Mutations in a nanobody against the FtsQ POTRA domain

The target is the POTRA domain of the cell division protein FtsQ from Xanthomonas campestris pv. campestris: WPLARLRVSGDFKRVPAEELRAVVLPYARSGFFAVKLQDAQDAIARLPWVESAQVRKRWPDVLEVHVVEH

The starting binder is a nanobody, numbered sequentially along its chain: QVQLQESGGGLVQAGGSLRLSCAASGSTFGIYEMGWYRQAPGKQRELVAAIRSDGSTNYANSVKGRFTISRDNAANTVYLQMNSLKPEDTAVYYCNVIQRENPREMIDYWGQGTQVTVSS

Predicted complex (target, then binder):
């Protein structure tokens, strides 16, 4: 089941939105059922200035990412 | 939301050419990058080419000199001219747009894909 949308949200004051997108894209390519949400969340959390990251799926084909900065 | 409609795929002999088109419709405000990804069987989706609203482009090394991306901003349409096609270019080609309606969100959209098959 292919993902049709990737939605990335946050303040983007210190973490550039394009950098966050680049980290998430490999996980978004896995499709709706196969995507490894915890792995994506951990990868984002390693970025500088990221306090927390939440990755979730929205039926039927959306991956959502929200980032909180320090 | 943005809806994407791809067209132009098909079967072509090696050395041949195809032109892909993708029209974006719906809530298109804030689209700043349009492009193409491709996915061969058993592989991940990979960037082929992208073009930004300022006209700047980015190409995968494997297609430089053979493929040309262009866009019609008034029509919200992106094109991929594929020349000198090789069997390794065989894949499903997906239209992609990146939209940023506000500074707190960035949204990628992908189309359903169009098959390109290059025979030897």
């Amino acid at each position: 089941w292919p993902l049709a949308r990737l939605r990335v949200s946050g303040d983007f004051k210190r973490v550039p939105a394009e950098e966050l997108r680049a980290v998430v894209l490999p996980y978004a390519r896995s499709g709706f059922f196969a995507v490894k949400l915890q792995d994506a969340q951990d990868a984002i959390a390693r970025l500088p200035w990221v306090e927390s990251a939440q990755v979730r799926k929205r039926w039927p084909d959306v991956l959502e990412v929200h980032v909180v900065e320090h | 939301q943005v809806q994407l409609q791809e067209s132009g795929g098909g079967l072509v002999q090696a050395g041949g050419s195809l032109r892909l088109s993708c029209a974006a419709s719906g809530s298109t405000f804030g689209i700043y990058e349009m492009g193409w990804y491709r996915q061969a069987p058993g592989k991940q989706r990979e960037l082929v080419a992208a073009i930004r609203s300022d006209g700047s482009t980015n190409y995968a090394n494997s297609v430089k000199g053979r493929f040309t991306i262009s866009r019609d901003n008034a029509a919200n349409t992106v094109y991929l001219q594929m020349n000198s096609l090789k069997p390794e270019d065989t894949a499903v080609y997906y239209c992609n747009v990146i939209q940023r309606e506000n500074p707190r969100e960035m949204i990628d959209y992908w189309g359903q894909g169009t098959q390109v098959t290059v025979s030897s």

The site is a target strand and the neighbouring helix. Binder residues 104 to 110, running from CDR3 into the framework, pair their backbone with the target's Gly10, Val8, Leu6 and Ala4. The target strand presents Arg5 and Arg7, while the helix presents Glu18, Arg21 and Leu25. All structures here are computed, and the outcomes are predictions drawn from their interfaces, not measurements.

The first design combines p.Met106Val and p.Ile107Phe in CDR3. Met106 lies against the target's Ala17, Glu18 and Arg21, and Ile107 against its Arg7. If the binder takes on both mutations, its predicted engagement is severely impaired. The variant has no reliable placement on the target, so contacts cannot tell us which change is responsible. The starting design remains the reference, the best so far.

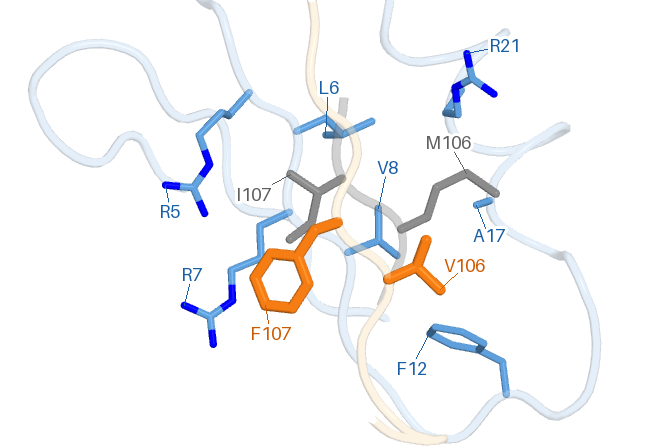
The p.Met106Val and p.Ile107Phe mutations near target Arg7, Ala17 and Arg21, with old side chains gray, new ones orange and target residues blue. These views use one predicted model apiece and draw its polar contacts as dashes; the description keeps to bonds found in a majority of the models.

Next comes p.Arg104Asn in CDR3. Arg104 pairs its backbone with target Gly10 and forms a salt bridge with target Asp11. The computed verdict is a gain, and this design becomes the reference. Asn104 gives up the salt bridge but keeps the pairing and adds a side-chain hydrogen bond to the Gly10 backbone. A short amide may secure this end of the strand better than a long, flexible arginine.

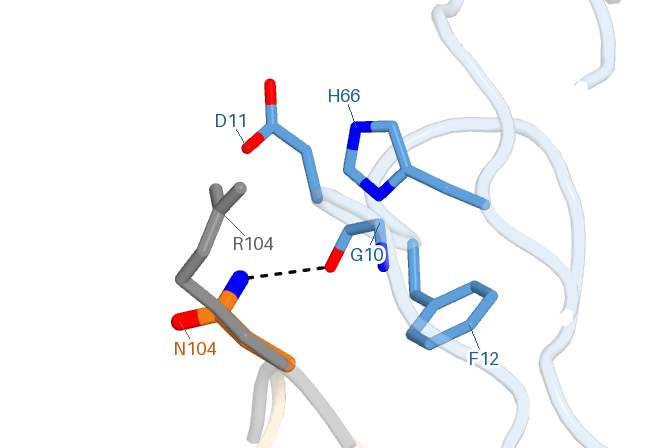
The p.Arg104Asn mutation beside target Gly10, Asp11 and Phe12.

With p.Asn104Phe and p.Ile107Trp, aromatics replace the amide bonded to target Gly10 and the isoleucine resting on target Arg7. The pair pushes predicted binding sharply downward. Phe104 retains only the backbone pairing, while Trp107 spreads over the target's Arg5, Arg7 and Val62. The missing amide bond, the bulky indole or both could be at fault.

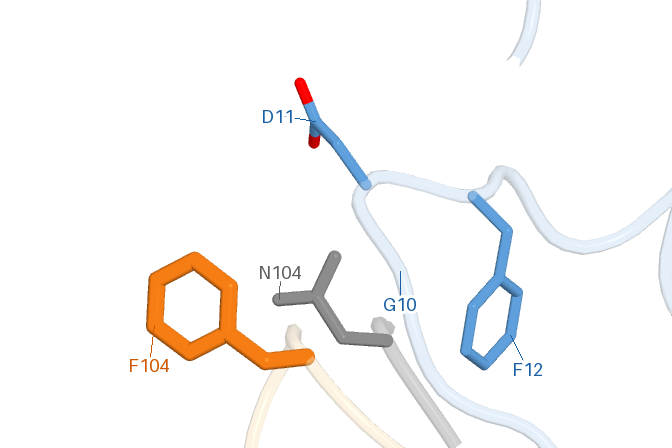
The p.Asn104Phe mutation with target Gly10, Asp11 and Phe12.

Another CDR3 design carries p.Ile107Lys and p.Asp108Glu. Ile107 touches target Arg7, while Asp108 pairs with the backbone of target Leu6 and forms a salt bridge to target Arg21. As modelled, the combination appears to impair binding greatly. No dependable bound arrangement emerges. Lysine beside Arg7 could be repulsive, though its effect cannot be separated from that of the longer acid.

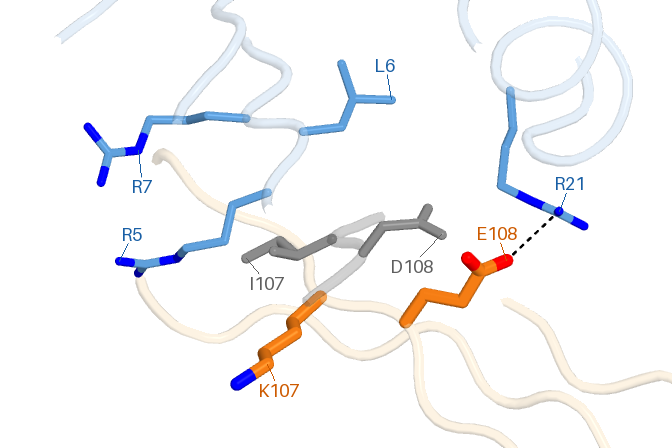
The p.Ile107Lys and p.Asp108Glu mutations among target Arg5, Leu6, Arg7 and Arg21.

The mutations p.Met106Gly and p.Asp108Phe change CDR3 side chains that both meet Arg21 on the target helix. The variant's predicted grip loosens drastically, and its position on the target is uncertain. Plausibly, too little is left to hold the helix once methionine's bulk and aspartate's charge are gone.

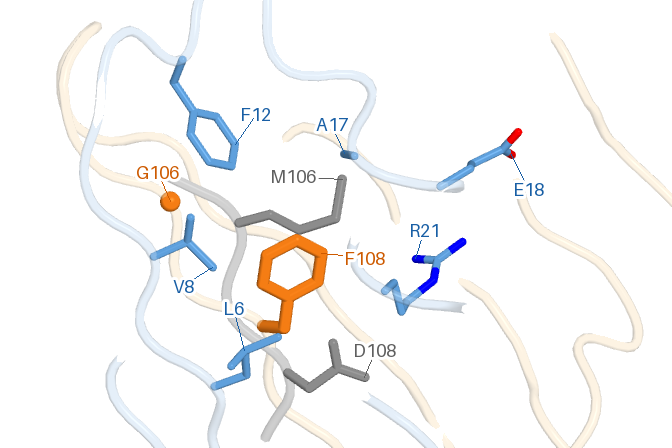
The p.Met106Gly and p.Asp108Phe mutations facing target Val8, Ala17, Glu18 and Arg21.

On its own, p.Glu105Lys reverses the charge of a CDR3 residue that lies along target Arg7 and forms a salt bridge with it. This is predicted to make a far looser binder than the reference. Lys105 only grazes the target's Val8 and Ser9, and the salt bridge is gone. The natural inference is that Arg7 needs an acidic partner here.

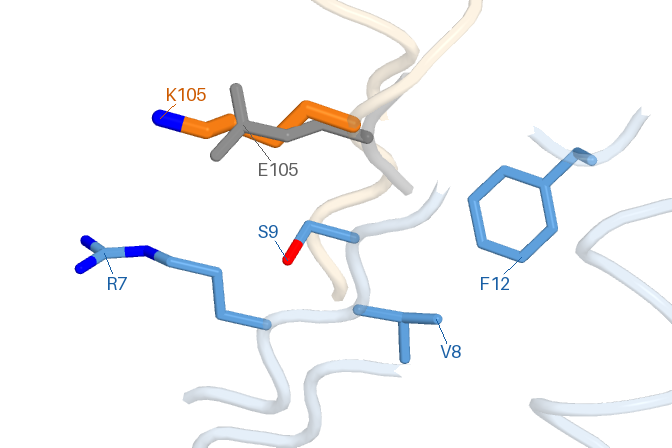
The p.Glu105Lys mutation near target Arg7, Val8 and Ser9.

The next design joins p.Arg52Tyr in CDR2 to p.Asp108Glu. Arg52 pairs with target Glu18 in the starting model but has no persistent contact in the current reference, and Asp108 bridges to target Arg21. With both changes, engagement is expected to be badly impaired. The complex cannot be modelled with confidence. Glutamate keeps the charge, so its extra length may matter, but the tyrosine could also contribute.

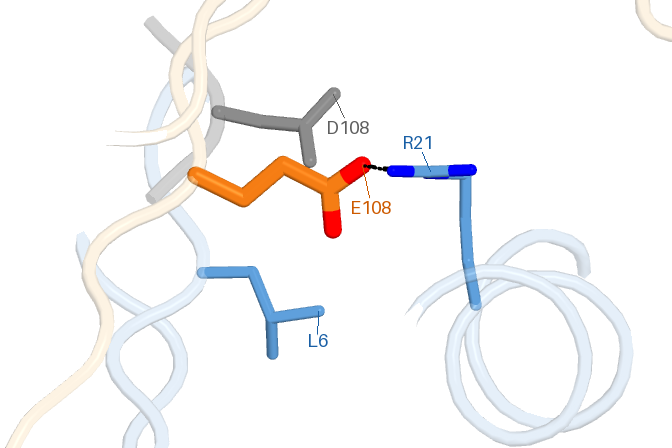
The p.Asp108Glu mutation beside target Leu6 and Arg21.

Now take p.Tyr32Met in CDR1 with p.Ile98Leu in CDR3. Tyr32 hydrogen-bonds to target Glu18, and Ile98 leans on target Arg21. The prediction comes out as a gain, and both mutations join Asn104 in the reference. Met32 rests against Glu18 and Leu98 stays on Arg21, which gains a salt bridge to binder Glu33 and loses its hydrogen bond to binder Tyr37. The new side chains may fit the aliphatic stems of these charged residues better, though neither can be credited alone.

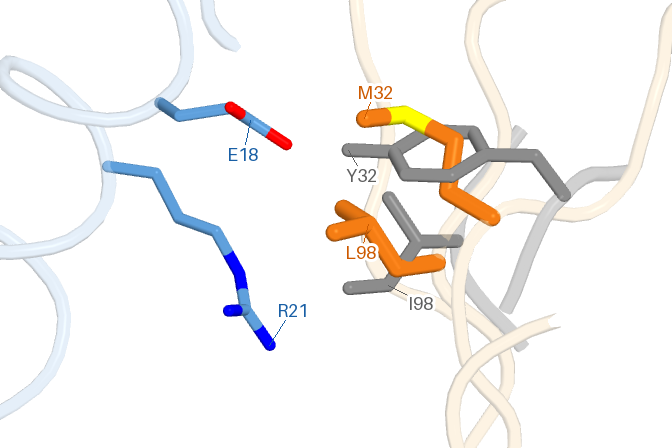
The p.Tyr32Met and p.Ile98Leu mutations against target Glu18 and Arg21.

In p.Leu98Asp, an acid replaces the leucine that has just settled on target Arg21. This drives computed binding steeply down. Asp98 does form a salt bridge with Arg21, but both it and binder Glu33 now sit close to target Glu18, and binder Met32 loses its contact there. Crowding negative charges probably costs more than the new bridge returns.

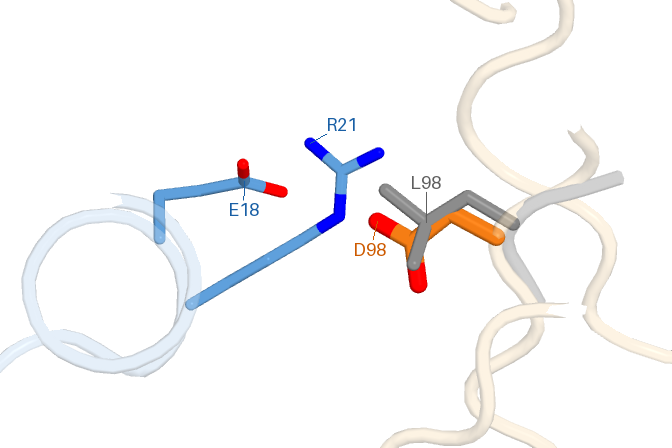
The p.Leu98Asp mutation with target Glu18 and Arg21.

The mutation p.Asp108Tyr swaps the CDR3 aspartate bridging to target Arg21 for an aromatic ring. In the model, it appears to weaken binding severely. Tyr108 keeps the backbone pairing, touches the target's Leu6, Val8 and Arg21, and hydrogen-bonds to the backbone of its Ala17. Broader contact apparently cannot make up for the lost salt bridge and the disturbance nearby, where binder Glu33 again approaches target Glu18.

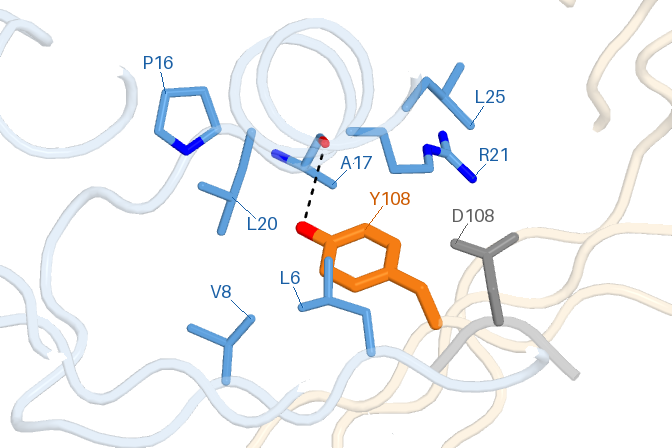
The p.Asp108Tyr mutation among target Leu6, Val8, Ala17 and Arg21.

With p.Glu105Leu, the acidic partner of target Arg7 becomes a neutral, hydrophobic residue. The modelled grip slackens greatly, and no convincing bound position is found. Taken with the lysine result, this suggests that losing the acid is costly even when no positive charge replaces it.

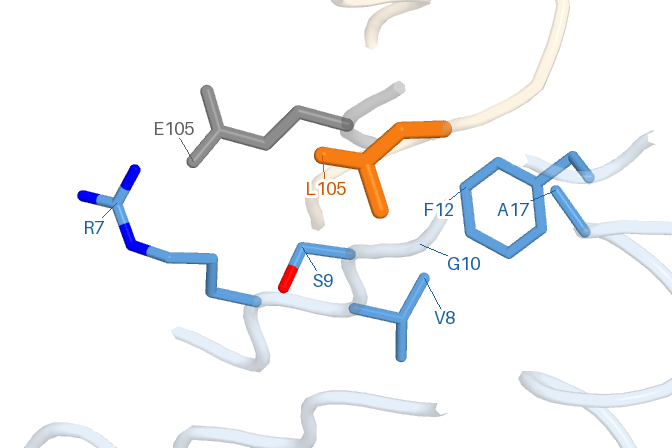
The p.Glu105Leu variant laid onto the reference's pose, near target Arg7, Val8 and Ser9.

The pair p.Leu98Gln and p.Ile107Tyr replaces aliphatic CDR3 contacts with the target's Arg21 and Arg7, respectively. The expected result is a much looser binder than the reference. Gln98 stays on Arg21 and hydrogen-bonds to target Glu18, while Tyr107 bonds to Arg7 and reaches target Arg5. However, binder Met32 no longer lies against Glu18, nor binder Glu105 against Arg7. Exposed hydrogen bonds compete with water and may be poor compensation for that packing.

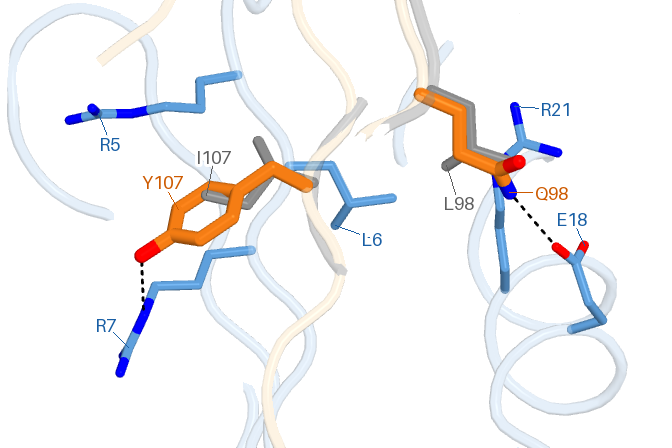
The p.Leu98Gln and p.Ile107Tyr mutations with target Arg5, Arg7, Glu18 and Arg21.

In p.Ile107Leu, the side chain on target Arg7 is exchanged for its isomer. If the binder takes this on, its predicted engagement is greatly impaired. There is no trustworthy complex whose contacts could explain why. One possibility is that isoleucine's beta branching favors the extended backbone needed for strand pairing.

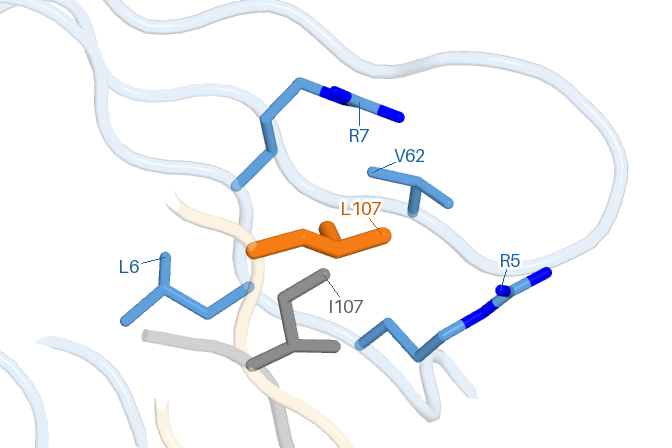
The p.Ile107Leu mutation near target Arg5, Arg7 and Val62.

Then come p.Met106Gln and p.Asp108Glu. Met106 nestles among the target's Val8, Ala17, Glu18 and Arg21, and Asp108 pairs with that same arginine. The computed verdict is a large loss. Glu108 reproduces the aspartate's contacts, salt bridge included, whereas Gln106 keeps its backbone bond but loses the side-chain packing. That points toward position 106, although every design containing Glu108 has fared poorly.

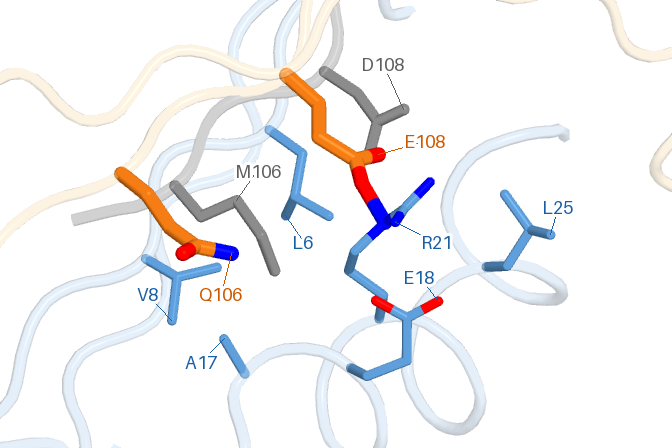
The p.Met106Gln and p.Asp108Glu mutations beside target Val8, Ala17, Glu18 and Arg21.

The mutations p.Leu98Val and p.Ile107Val shorten the side chains on target Arg21 and Arg7. Basically, predicted binding stays about where it is, and the reference is kept. Both valines hold those contacts, and Val107 also touches target Arg5. This fits the idea that 98 suits an aliphatic residue and 107 a beta-branched one. The salt bridge from binder Arg52 to target Glu18, present in this reference, disappears without evident net cost.

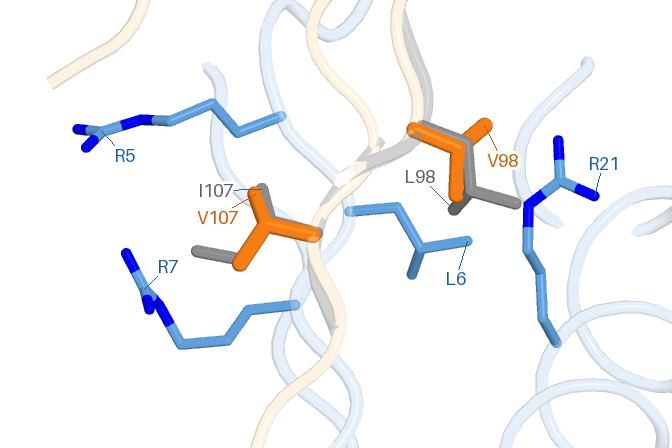
The p.Leu98Val and p.Ile107Val mutations with target Arg5, Arg7 and Arg21.

Combining p.Leu98Lys with p.Glu105Tyr alters the leucine on target Arg21 and the acid paired with target Arg7. The variant's predicted hold loosens dramatically, and it cannot be placed reliably. Losing the acid would fit the other results at 105, and a lysine near Arg21 may add repulsion.

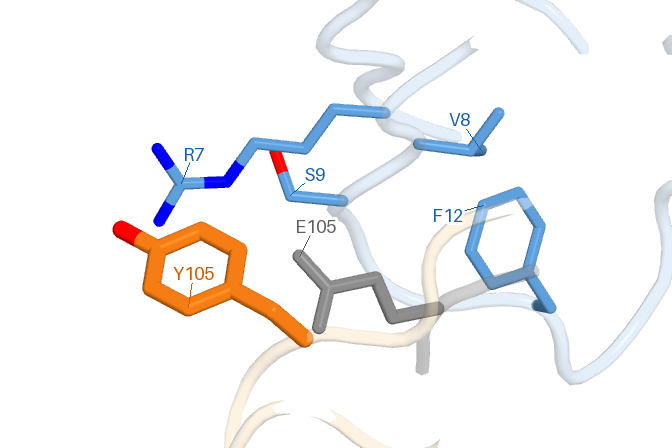
The p.Glu105Tyr mutation near target Arg7, Val8 and Ser9.

The best design overall carries p.Tyr32Met, p.Ile98Leu and p.Arg104Asn, has a confidently modelled interface, and is predicted to bind far better than the start: QVQLQESGGGLVQAGGSLRLSCAASGSTFGIMEMGWYRQAPGKQRELVAAIRSDGSTNYANSVKGRFTISRDNAANTVYLQMNSLKPEDTAVYYCNVLQRENPNEMIDYWGQGTQVTVSS

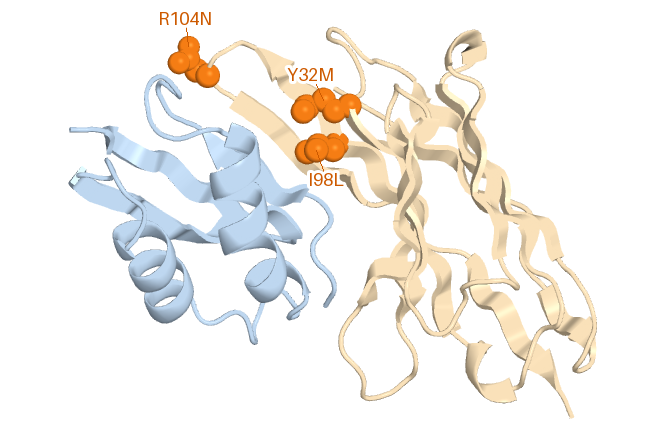
The final complex, with the target pale blue, the binder pale orange and side chains that differ from the start as orange spheres.

For this target, the predictions favor a binder whose residues 104 to 110 pair with the target strand, with side chains matched to each face. Toward target Arg7, they favor glutamate at 105 and a small beta-branched residue, isoleucine or valine, at 107. Toward the helix, they favor methionine at 106 for packing and aspartate at 108 for target Arg21. Binder Asn104 fastens one end to target Gly10, while binder Trp110, never varied, covers target Leu6 and Leu25 at the other.

Over the target's Glu18 and Arg21, the preferred combination is methionine at binder position 32 with an aliphatic residue at 98. The models argue against an acid at 98, removing the acid at 105, tyrosine at 108 and even leucine at 107. Aromatics at 107 also look unfavorable, though they appear only alongside other mutations. Added contacts are no assurance of better predicted binding when they displace the charge pairing and close packing already there.